# Nanobody variants against a Bacteroidales lysozyme

The target is a lysozyme from Bacteroidales.

Target sequence: MFSYLGRDSLLAAVLSYNVGPYRLKGYGKRPKSRLLKKLESGDRNIYKEYVSFRCYKGKVVPSIERRRKVEFMLLFEE

Starting nanobody, numbered sequentially along the chain: EVQLVESGGGLVQPGGSLRLSCAASGFTDGSYYESWVRQAPGKGLEWIGRINSDGNITYNPSLQSLVTISRDNSKNTLYLQMNSLRAEDTATYYCARLNIGRYYLGFYWGQGTTVTVSS

Predicted structure:
Amino acid sequence: MFSYLGRDSLLAAVLSYNVGPYRLKGYGKRPKSRLLKKLESGDRNIYKEYVSFRCYKGKVVPSIERRRKVEFMLLFEE
Amino acid sequence: EVQLVESGGGLVQPGGSLRLSCAASGFTDGSYYESWVRQAPGKGLEWIGRINSDGNITYNPSLQSLVTISRDNSKNTLYLQMNSLRAEDTATYYCARLNIGRYYLGFYWGQGTTVTVSS
Repeated sequence: MFSYLGRDSLLAAVLSYNVGPYRLKGYGKRPKSRLLKKLESGDRNIYKEYVSFRCYKGKVVPSIERRRKVEFMLLFEE
Repeated sequence: EVQLVESGGGLVQPGGSLRLSCAASGFTDGSYYESWVRQAPGKGLEWIGRINSDGNITYNPSLQSLVTISRDNSKNTLYLQMNSLRAEDTATYYCARLNIGRYYLGFYWGQGTTVTVSS
């Protein structure tokens, strides 16, 4: 699904696995995420956008936010 | 049962060295990424470095001269060698692991091991 993103393919796939592809790609009236737009344009400043996927049932969850941070540290390639 | 267990923390004097271990058990086939991170009291998470199942290692550039990451695959154990320790290296050190299987994506981290650098 995200193989066209090259070095960012795994990072995008892991996030999609955790939050569902529609939150990244959009669907119907849901627009494409800011994260995916930045990845496709080659913008390397994506930490804030990646970590922003930190909510459960509409509420910010600190443990999810910590997980996004550690996932980014595991997966991001400059 | 899947576990990551950090060990090797303790009290060390400034200028000293310490090797931390992260023993992984219960993991099955597949690719993985492992990382060391730390959190000083009252501070956020700081990434130290990462190794993947192919043996490729990447460091936080600000820490690269102070640390060495290695792995003993026969013991399924990740290591962090730290040298020339200073008070600002006082932190809880965690290992984290992402397993990538055909039908499974697993994310794990341990409870941490505490390093205190003090006279």

All structures and changes in binding described here are computed predictions, not measurements.

## CDR3 and CDR2 against the target's helices

The first mutant carries Leu105→Pro in CDR3 and is a poorer predicted binder than the starting design, which remains the incumbent (the best design so far). Leu105 rests against the target's Val14 and Tyr17. The proline mutant cannot be placed on the target with confidence, so its contacts are unknown. Proline has less reach than leucine and restricts the backbone, and either could matter here.

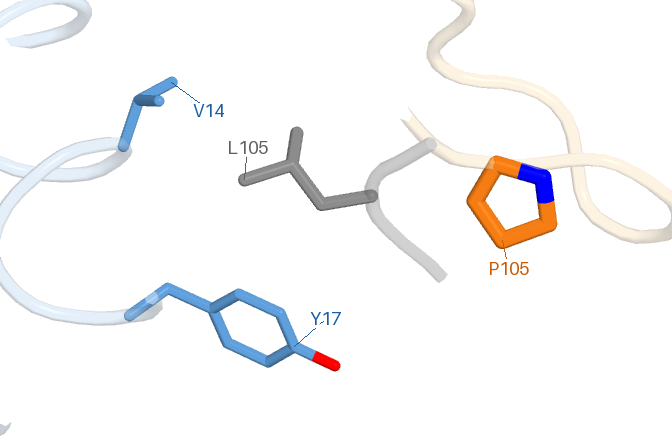
Leu105→Pro beside target Val14 and Tyr17, with the old side chain in gray, the new one in orange and the target's residues in blue. Throughout, dashed lines are the polar contacts of just the one model drawn; only those that persist from model to model count as bonds in the text.

With Leu98→Gly, also in CDR3, the modelled interaction gets much weaker. Leu98 lies against the target's Leu75, and without it no reliable arrangement of the complex emerges. Glycine removes the hydrophobic side chain altogether, which probably leaves a gap and may also loosen the loop.

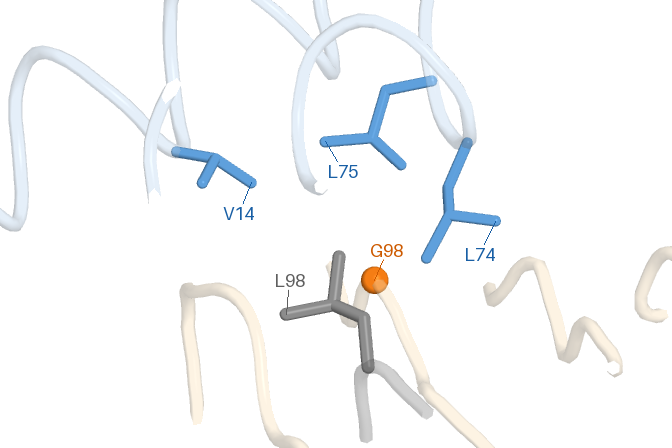
Leu98→Gly, with target Val14, Leu74 and Leu75.

Arg50→Lys in CDR2 leaves predicted binding about the same, and the incumbent keeps its arginine. Arg50 leans on the target's Leu74 and forms hydrogen bonds to the backbone of Met73, Leu74 and Phe76. Lysine retains all of this except the bond to Phe76, so one long, positively charged side chain appears to stand in for the other.

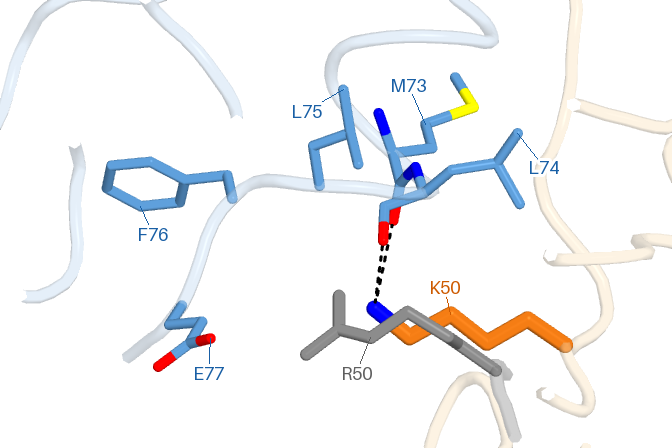
Arg50→Lys next to the target stretch from Met73 to Glu77.

## Position 105 and the base of CDR3

Leu105→Tyr gives a better predicted binder and becomes the incumbent. Tyrosine keeps leucine's contacts with the target's Val14 and Tyr17 and extends to Leu10 and Ala13, while the binder's neighbouring Tyr104 also comes to rest on Tyr17. These target residues are spaced along one largely hydrophobic face of a helix, and the longer, flat side chain seems to cover that face more completely.

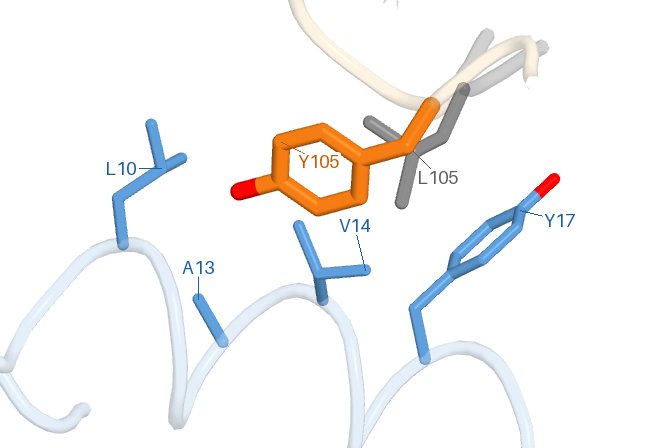
Leu105→Tyr against target Leu10, Ala13, Val14 and Tyr17.

On this Tyr105 background, Arg97→Trp at the base of CDR3 makes the modelled interaction weaker. Arg97 only grazes the target's Leu74, and tryptophan finds no lasting contact. Elsewhere the binder's Tyr33 gains a contact with target Leu75, but its Val37 leaves Met73, its Tyr104 leaves Tyr17, and its Gln39 loses a hydrogen bond to Arg66. The cost is probably indirect, with the bulky ring altering how the nanobody sits.

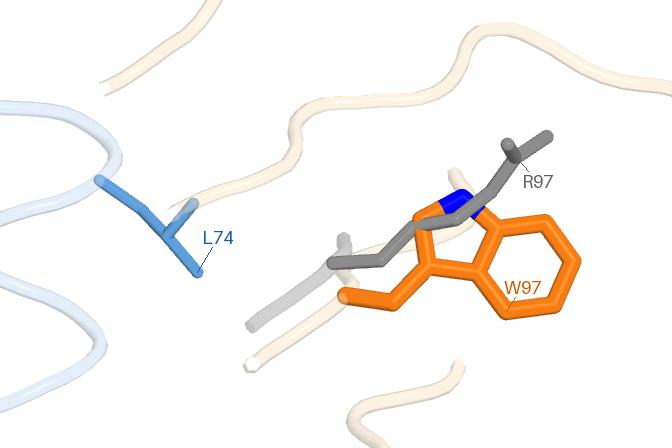
Arg97→Trp, shown with target Leu74.

The Tyr105→Ala mutant is a poorer predicted binder than the incumbent. Where tyrosine spans the target helix from Leu10 to Tyr17, alanine's methyl group reaches only Val14. The binder's Tyr33 picks up target Leu75, and its Gln39 gives up the hydrogen bond to target Arg66. The loss of helix coverage is the simplest explanation.

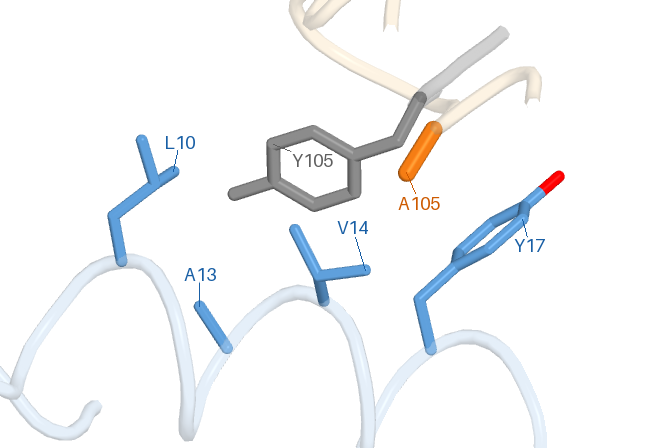
Tyr105→Ala facing target Leu10, Ala13, Val14 and Tyr17.

## The target's C-terminal stretch and the Val14 helix

Thr58→Arg in CDR2 makes the modelled interaction stronger, and the edit joins Tyr105 in the incumbent. Threonine has no consistent contact with the target, whereas arginine reaches the backbone of target Phe76 and forms a hydrogen bond. Its length and hydrogen-bond donors suit backbone carbonyls, which are often left unpaired where a helix ends.

The binder's Tyr33 also gains target Leu75, while the framework residues Val37, Gln39 and Leu45 lose their respective contacts with target Met73, Arg66 and Lys69. The gains in the loops apparently outweigh these losses.

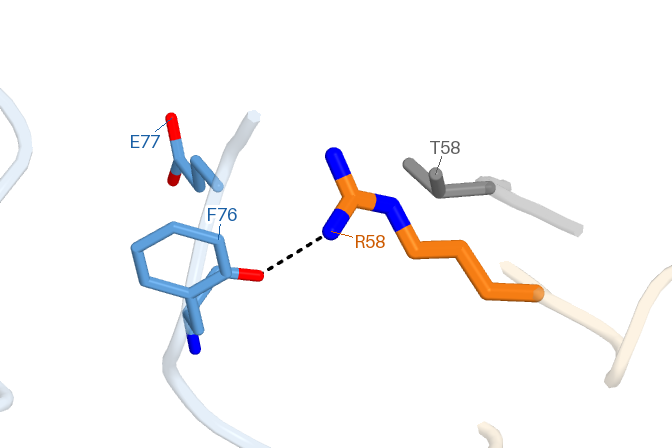
Thr58→Arg near target Phe76 and Glu77.

Arg58→Asn yields a poorer predicted binder, so arginine stays. Asparagine can also donate hydrogen bonds, but it loses the link to target Phe76 and, like threonine, is probably too short to engage the target. The framework contacts of Val37, Gln39 and Leu45 return, while the binder's Tyr33 comes away from target Leu74 and Leu75, and its Arg50 from Leu74. This near reversal suggests that position 58 influences how the whole nanobody is seated.

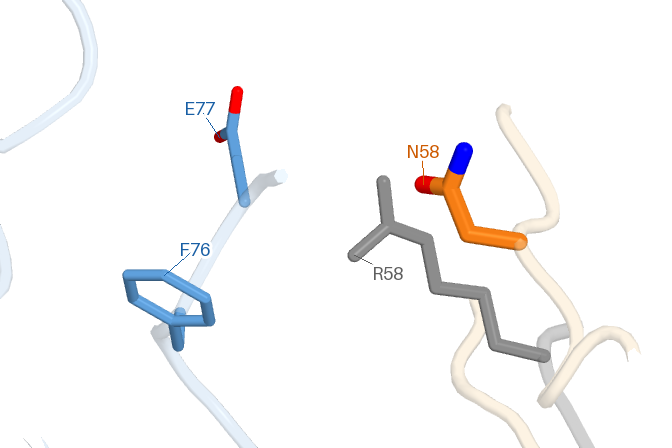
Arg58→Asn near target Phe76 and Glu77.

Tyr105→Leu restores the starting residue in the presence of Arg58, and the modelled interaction gets weaker. Leucine holds the target's Val14 and Tyr17 but falls short of Leu10 and Ala13, and the binder's Tyr104 loses its contact with Tyr17. Tyrosine's wider coverage appears to remain useful after the change in CDR2.

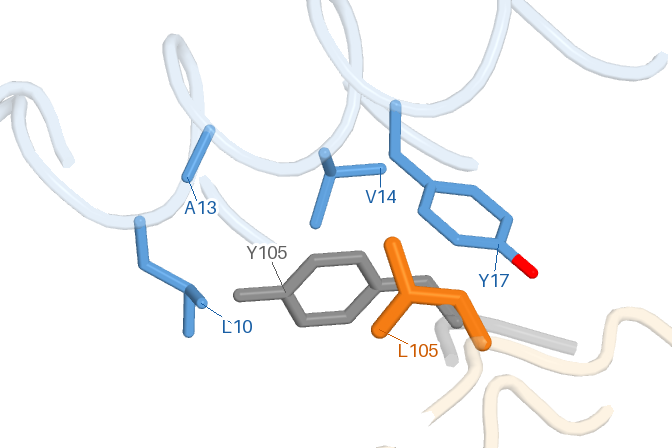
Tyr105→Leu, with target Leu10, Ala13, Val14 and Tyr17.

The Arg50→Met mutant is a better predicted binder and takes over as the incumbent, carrying Met50, Arg58 and Tyr105. Just before this edit, Arg50 touches the target's Leu74 but no longer shows the backbone hydrogen bonds it has in the starting design. Methionine keeps the Leu74 contact, and the binder's Arg58 gains a hydrogen bond to that residue's backbone. A flexible, uncharged side chain plausibly suits the leucine surface better, and removing a positive charge may let Arg58 settle closer.

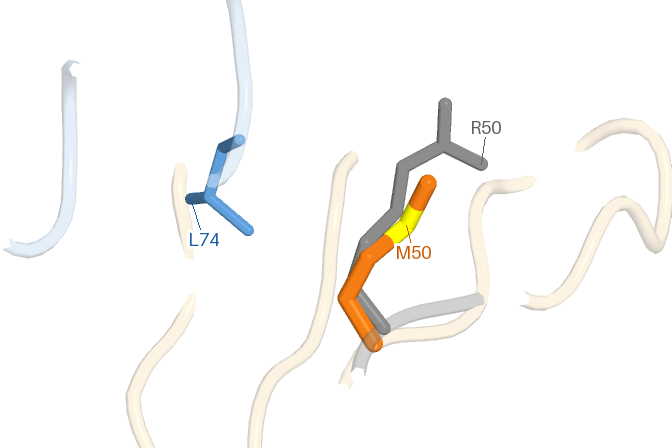
Arg50→Met against target Leu74.

## The aromatic side chains of CDR3 and CDR1

With Tyr105→Trp, the modelled interaction gets much weaker. Tryptophan still meets the target's Val14 and Tyr17, yet despite its size it misses Leu10 and Ala13. Its broad double ring presumably cannot lie along the helix as tyrosine does, which points to shape mattering more than bulk. The lost contacts alone do not explain so large a drop, since leucine lacks the same ones.

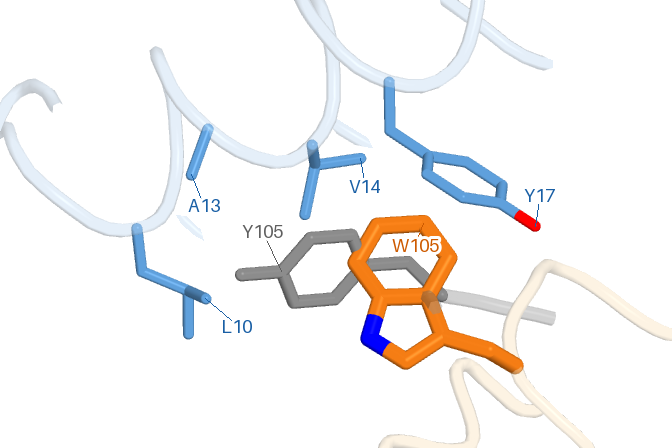
Tyr105→Trp beside target Leu10, Ala13, Val14 and Tyr17.

Phe107→Asp in CDR3 produces a far poorer predicted binder. The phenylalanine ring sits against the target's Arg67, Val70 and Glu71, probably using the nonpolar stems of the charged side chains as well as the valine. The mutant has no dependable predicted placement. Aspartate removes the ring and would bring a negative charge close to Glu71, a cost that the nearby Arg67 apparently does not offset.

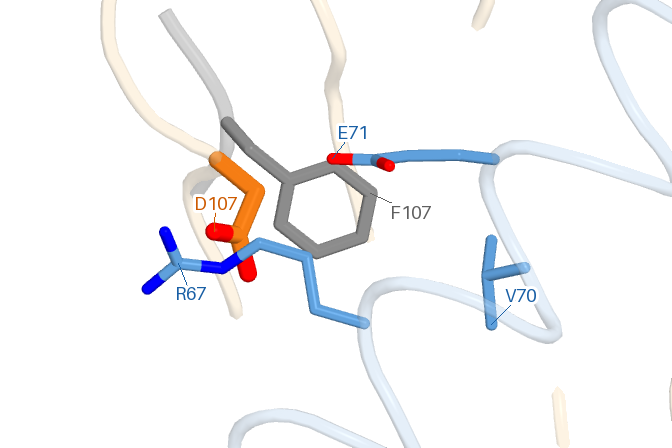
Phe107→Asp, with the mutant laid onto the incumbent's pose beside target Arg67, Val70 and Glu71.

Tyr105→Leu, now in the design that includes Met50, gives a poorer predicted binder. As before, leucine retains the target's Val14 and Tyr17 and gives up Leu10 and Ala13. This time the binder's Tyr104 loses no contact, which supports the view that tyrosine's advantage comes from position 105 itself.

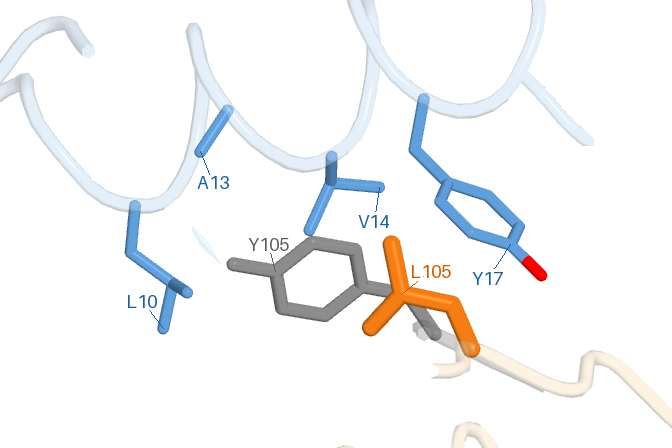
Tyr105→Leu in the Met50 design, with target Leu10, Ala13, Val14 and Tyr17.

In CDR1, Tyr33→Gly makes the modelled interaction much weaker. Tyr33 bridges the target's Leu10, Leu74 and Leu75, whereas glycine only brushes Leu74. The binder's Tyr32 moves in on Leu10 and Leu75, but its Tyr105 loses Leu10 and its Arg58 loses the hydrogen bond to Leu74. The ring at position 33 therefore seems both to cover the leucine cluster and to support contacts in the other loops, a role its neighbour cannot fully take over.

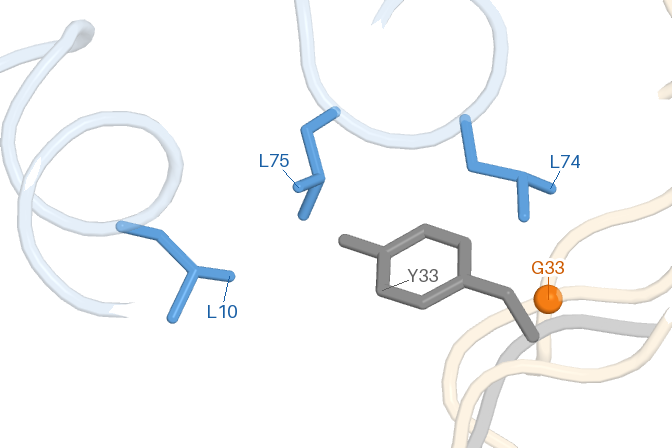
Tyr33→Gly among target Leu10, Leu74 and Leu75.

The Tyr105→Pro mutant is a far poorer predicted binder. Proline touches only the target's Tyr17, abandoning Leu10, Ala13 and Val14. It also lacks a backbone NH and limits the shapes CDR3 can adopt, so a distorted loop may add to the cost of the lost surface.

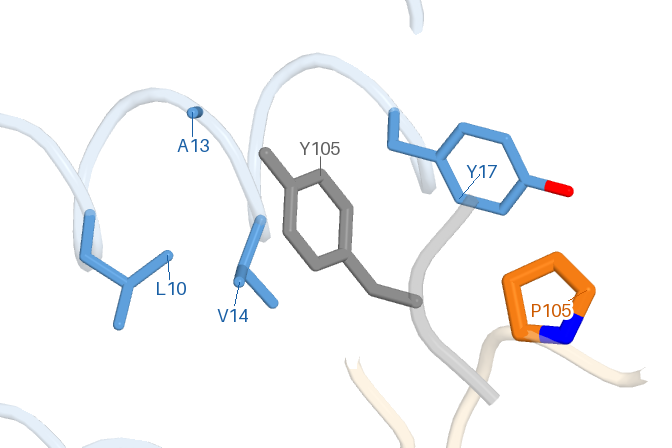
Tyr105→Pro alongside target Leu10, Ala13, Val14 and Tyr17.

## Around the target's Leu74, Leu75 and Tyr17

With Met50→Trp in CDR2, the modelled interaction gets much weaker. Tryptophan contacts the target's Leu74 as methionine does, but the binder's Arg58 loses its hydrogen bonds to the backbone of target Met73 and Leu74. The rigid ring likely crowds the space through which Arg58 approaches. An edit can thus preserve its own contact while disrupting those of a neighbour.

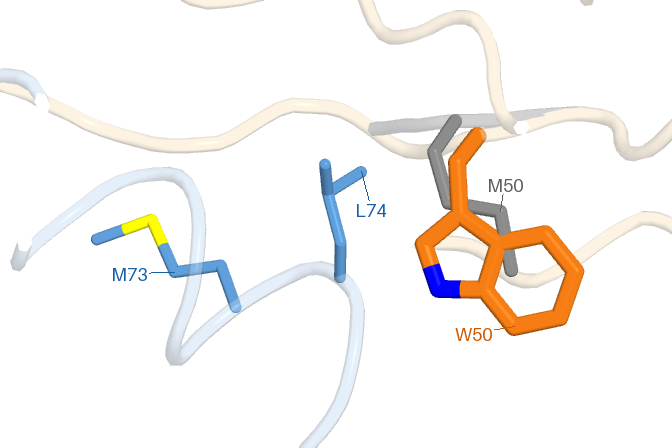
Met50→Trp, with target Met73 and Leu74.

Leu98→Glu in CDR3 results in a far poorer predicted binder. Leucine makes a nonpolar contact with the target's Leu75, while the glutamate mutant's position on the target is too uncertain to assign contacts. In the incumbent's arrangement, the carboxylate would sit among hydrophobic side chains and near target Glu71, so burial of a charge and repulsion are both plausible causes.

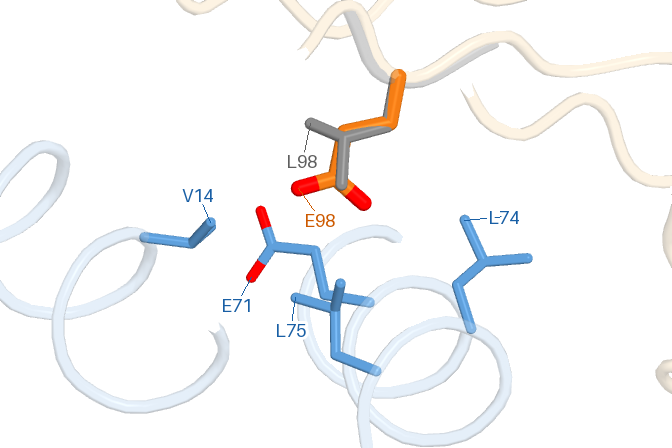
Leu98→Glu, with the mutant superimposed on the incumbent's pose beside target Val14, Glu71, Leu74 and Leu75.

At the same position, Leu98→Met makes the modelled interaction weaker. Methionine keeps the target's Leu75 and adds Val14, Glu71 and Leu74, so the contacts do not account for the result. Leucine's compact, branched shape may simply fit better than a longer, more flexible chain. The penalty is smaller than with glycine or glutamate, consistent with a site that prefers hydrophobic filling.

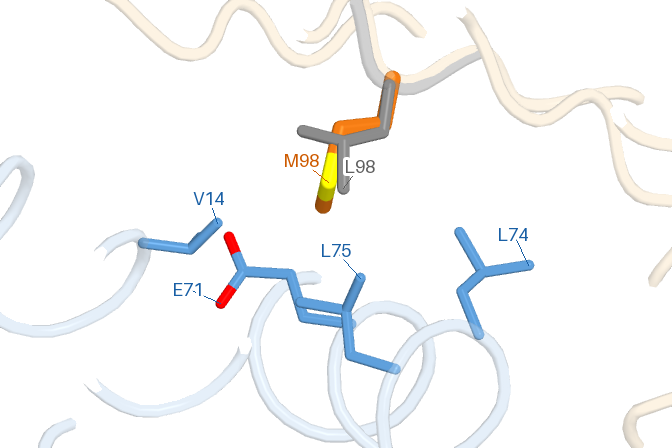
Leu98→Met among target Val14, Glu71, Leu74 and Leu75.

Tyr104→Ala in CDR3 leaves the modelled interaction essentially unchanged, and the incumbent keeps its tyrosine. Both side chains touch the target's Tyr17. This suggests that the contact comes mainly from atoms near the backbone and that the ring at position 104 adds little, unlike the one at position 105.

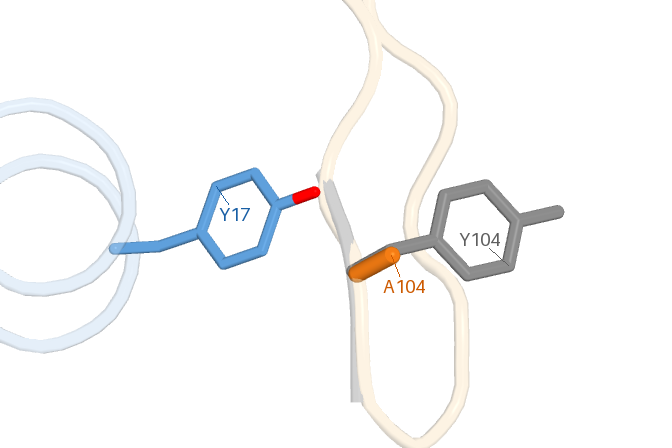
Tyr104→Ala next to target Tyr17.

## The interface as a whole

The best design in the series combines Arg50→Met, Thr58→Arg and Leu105→Tyr. It is a far better predicted binder than the starting nanobody, and its interface is modelled with confidence.

Final sequence: EVQLVESGGGLVQPGGSLRLSCAASGFTDGSYYESWVRQAPGKGLEWIGMINSDGNIRYNPSLQSLVTISRDNSKNTLYLQMNSLRAEDTATYYCARLNIGRYYYGFYWGQGTTVTVSS

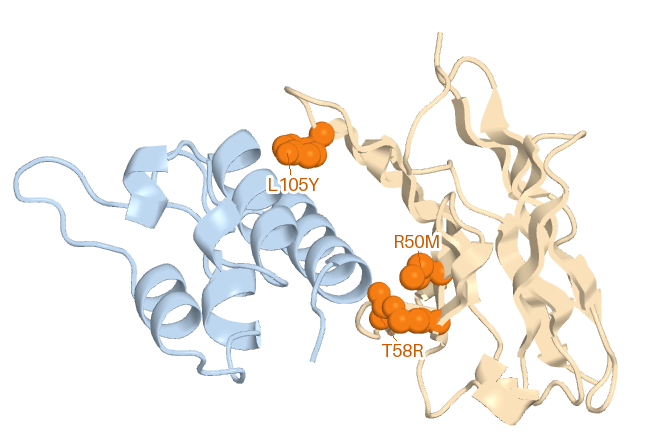
The whole final complex, with the target in pale blue, the binder in pale orange, and the changed side chains Met50, Arg58 and Tyr105 as orange spheres.

The predictions favor a binder that covers the target's hydrophobic helical surfaces with closely fitting side chains. At binder position 105, tyrosine is the best residue tried, lying along target Leu10, Ala13, Val14 and Tyr17. The binder's Tyr33 spans target Leu10, Leu74 and Leu75, its Leu98 fits against Leu75, and its Phe107 covers Arg67, Val70 and Glu71. The case for rings at 33 and 107 rests on a single drastic edit each. The binder's Leu45, Trp47, Ile100 and Trp109 add further packing but are untested.

In CDR2, the predictions favor a long hydrogen-bond donor at position 58, where arginine reaches the backbone of target Met73 and Leu74. Once it is present, a slim, uncharged methionine is preferred at position 50. In CDR3, position 104 tolerates the loss of its ring.

The edits to avoid, by the same predictions, are glycine at 33 or 98, acidic residues at 98 or 107, short side chains at 58, and proline, alanine or leucine at 105. Extra size or reach does not replace fit: tryptophan at 50, 97 or 105 and methionine at 98 all weaken the modelled interaction.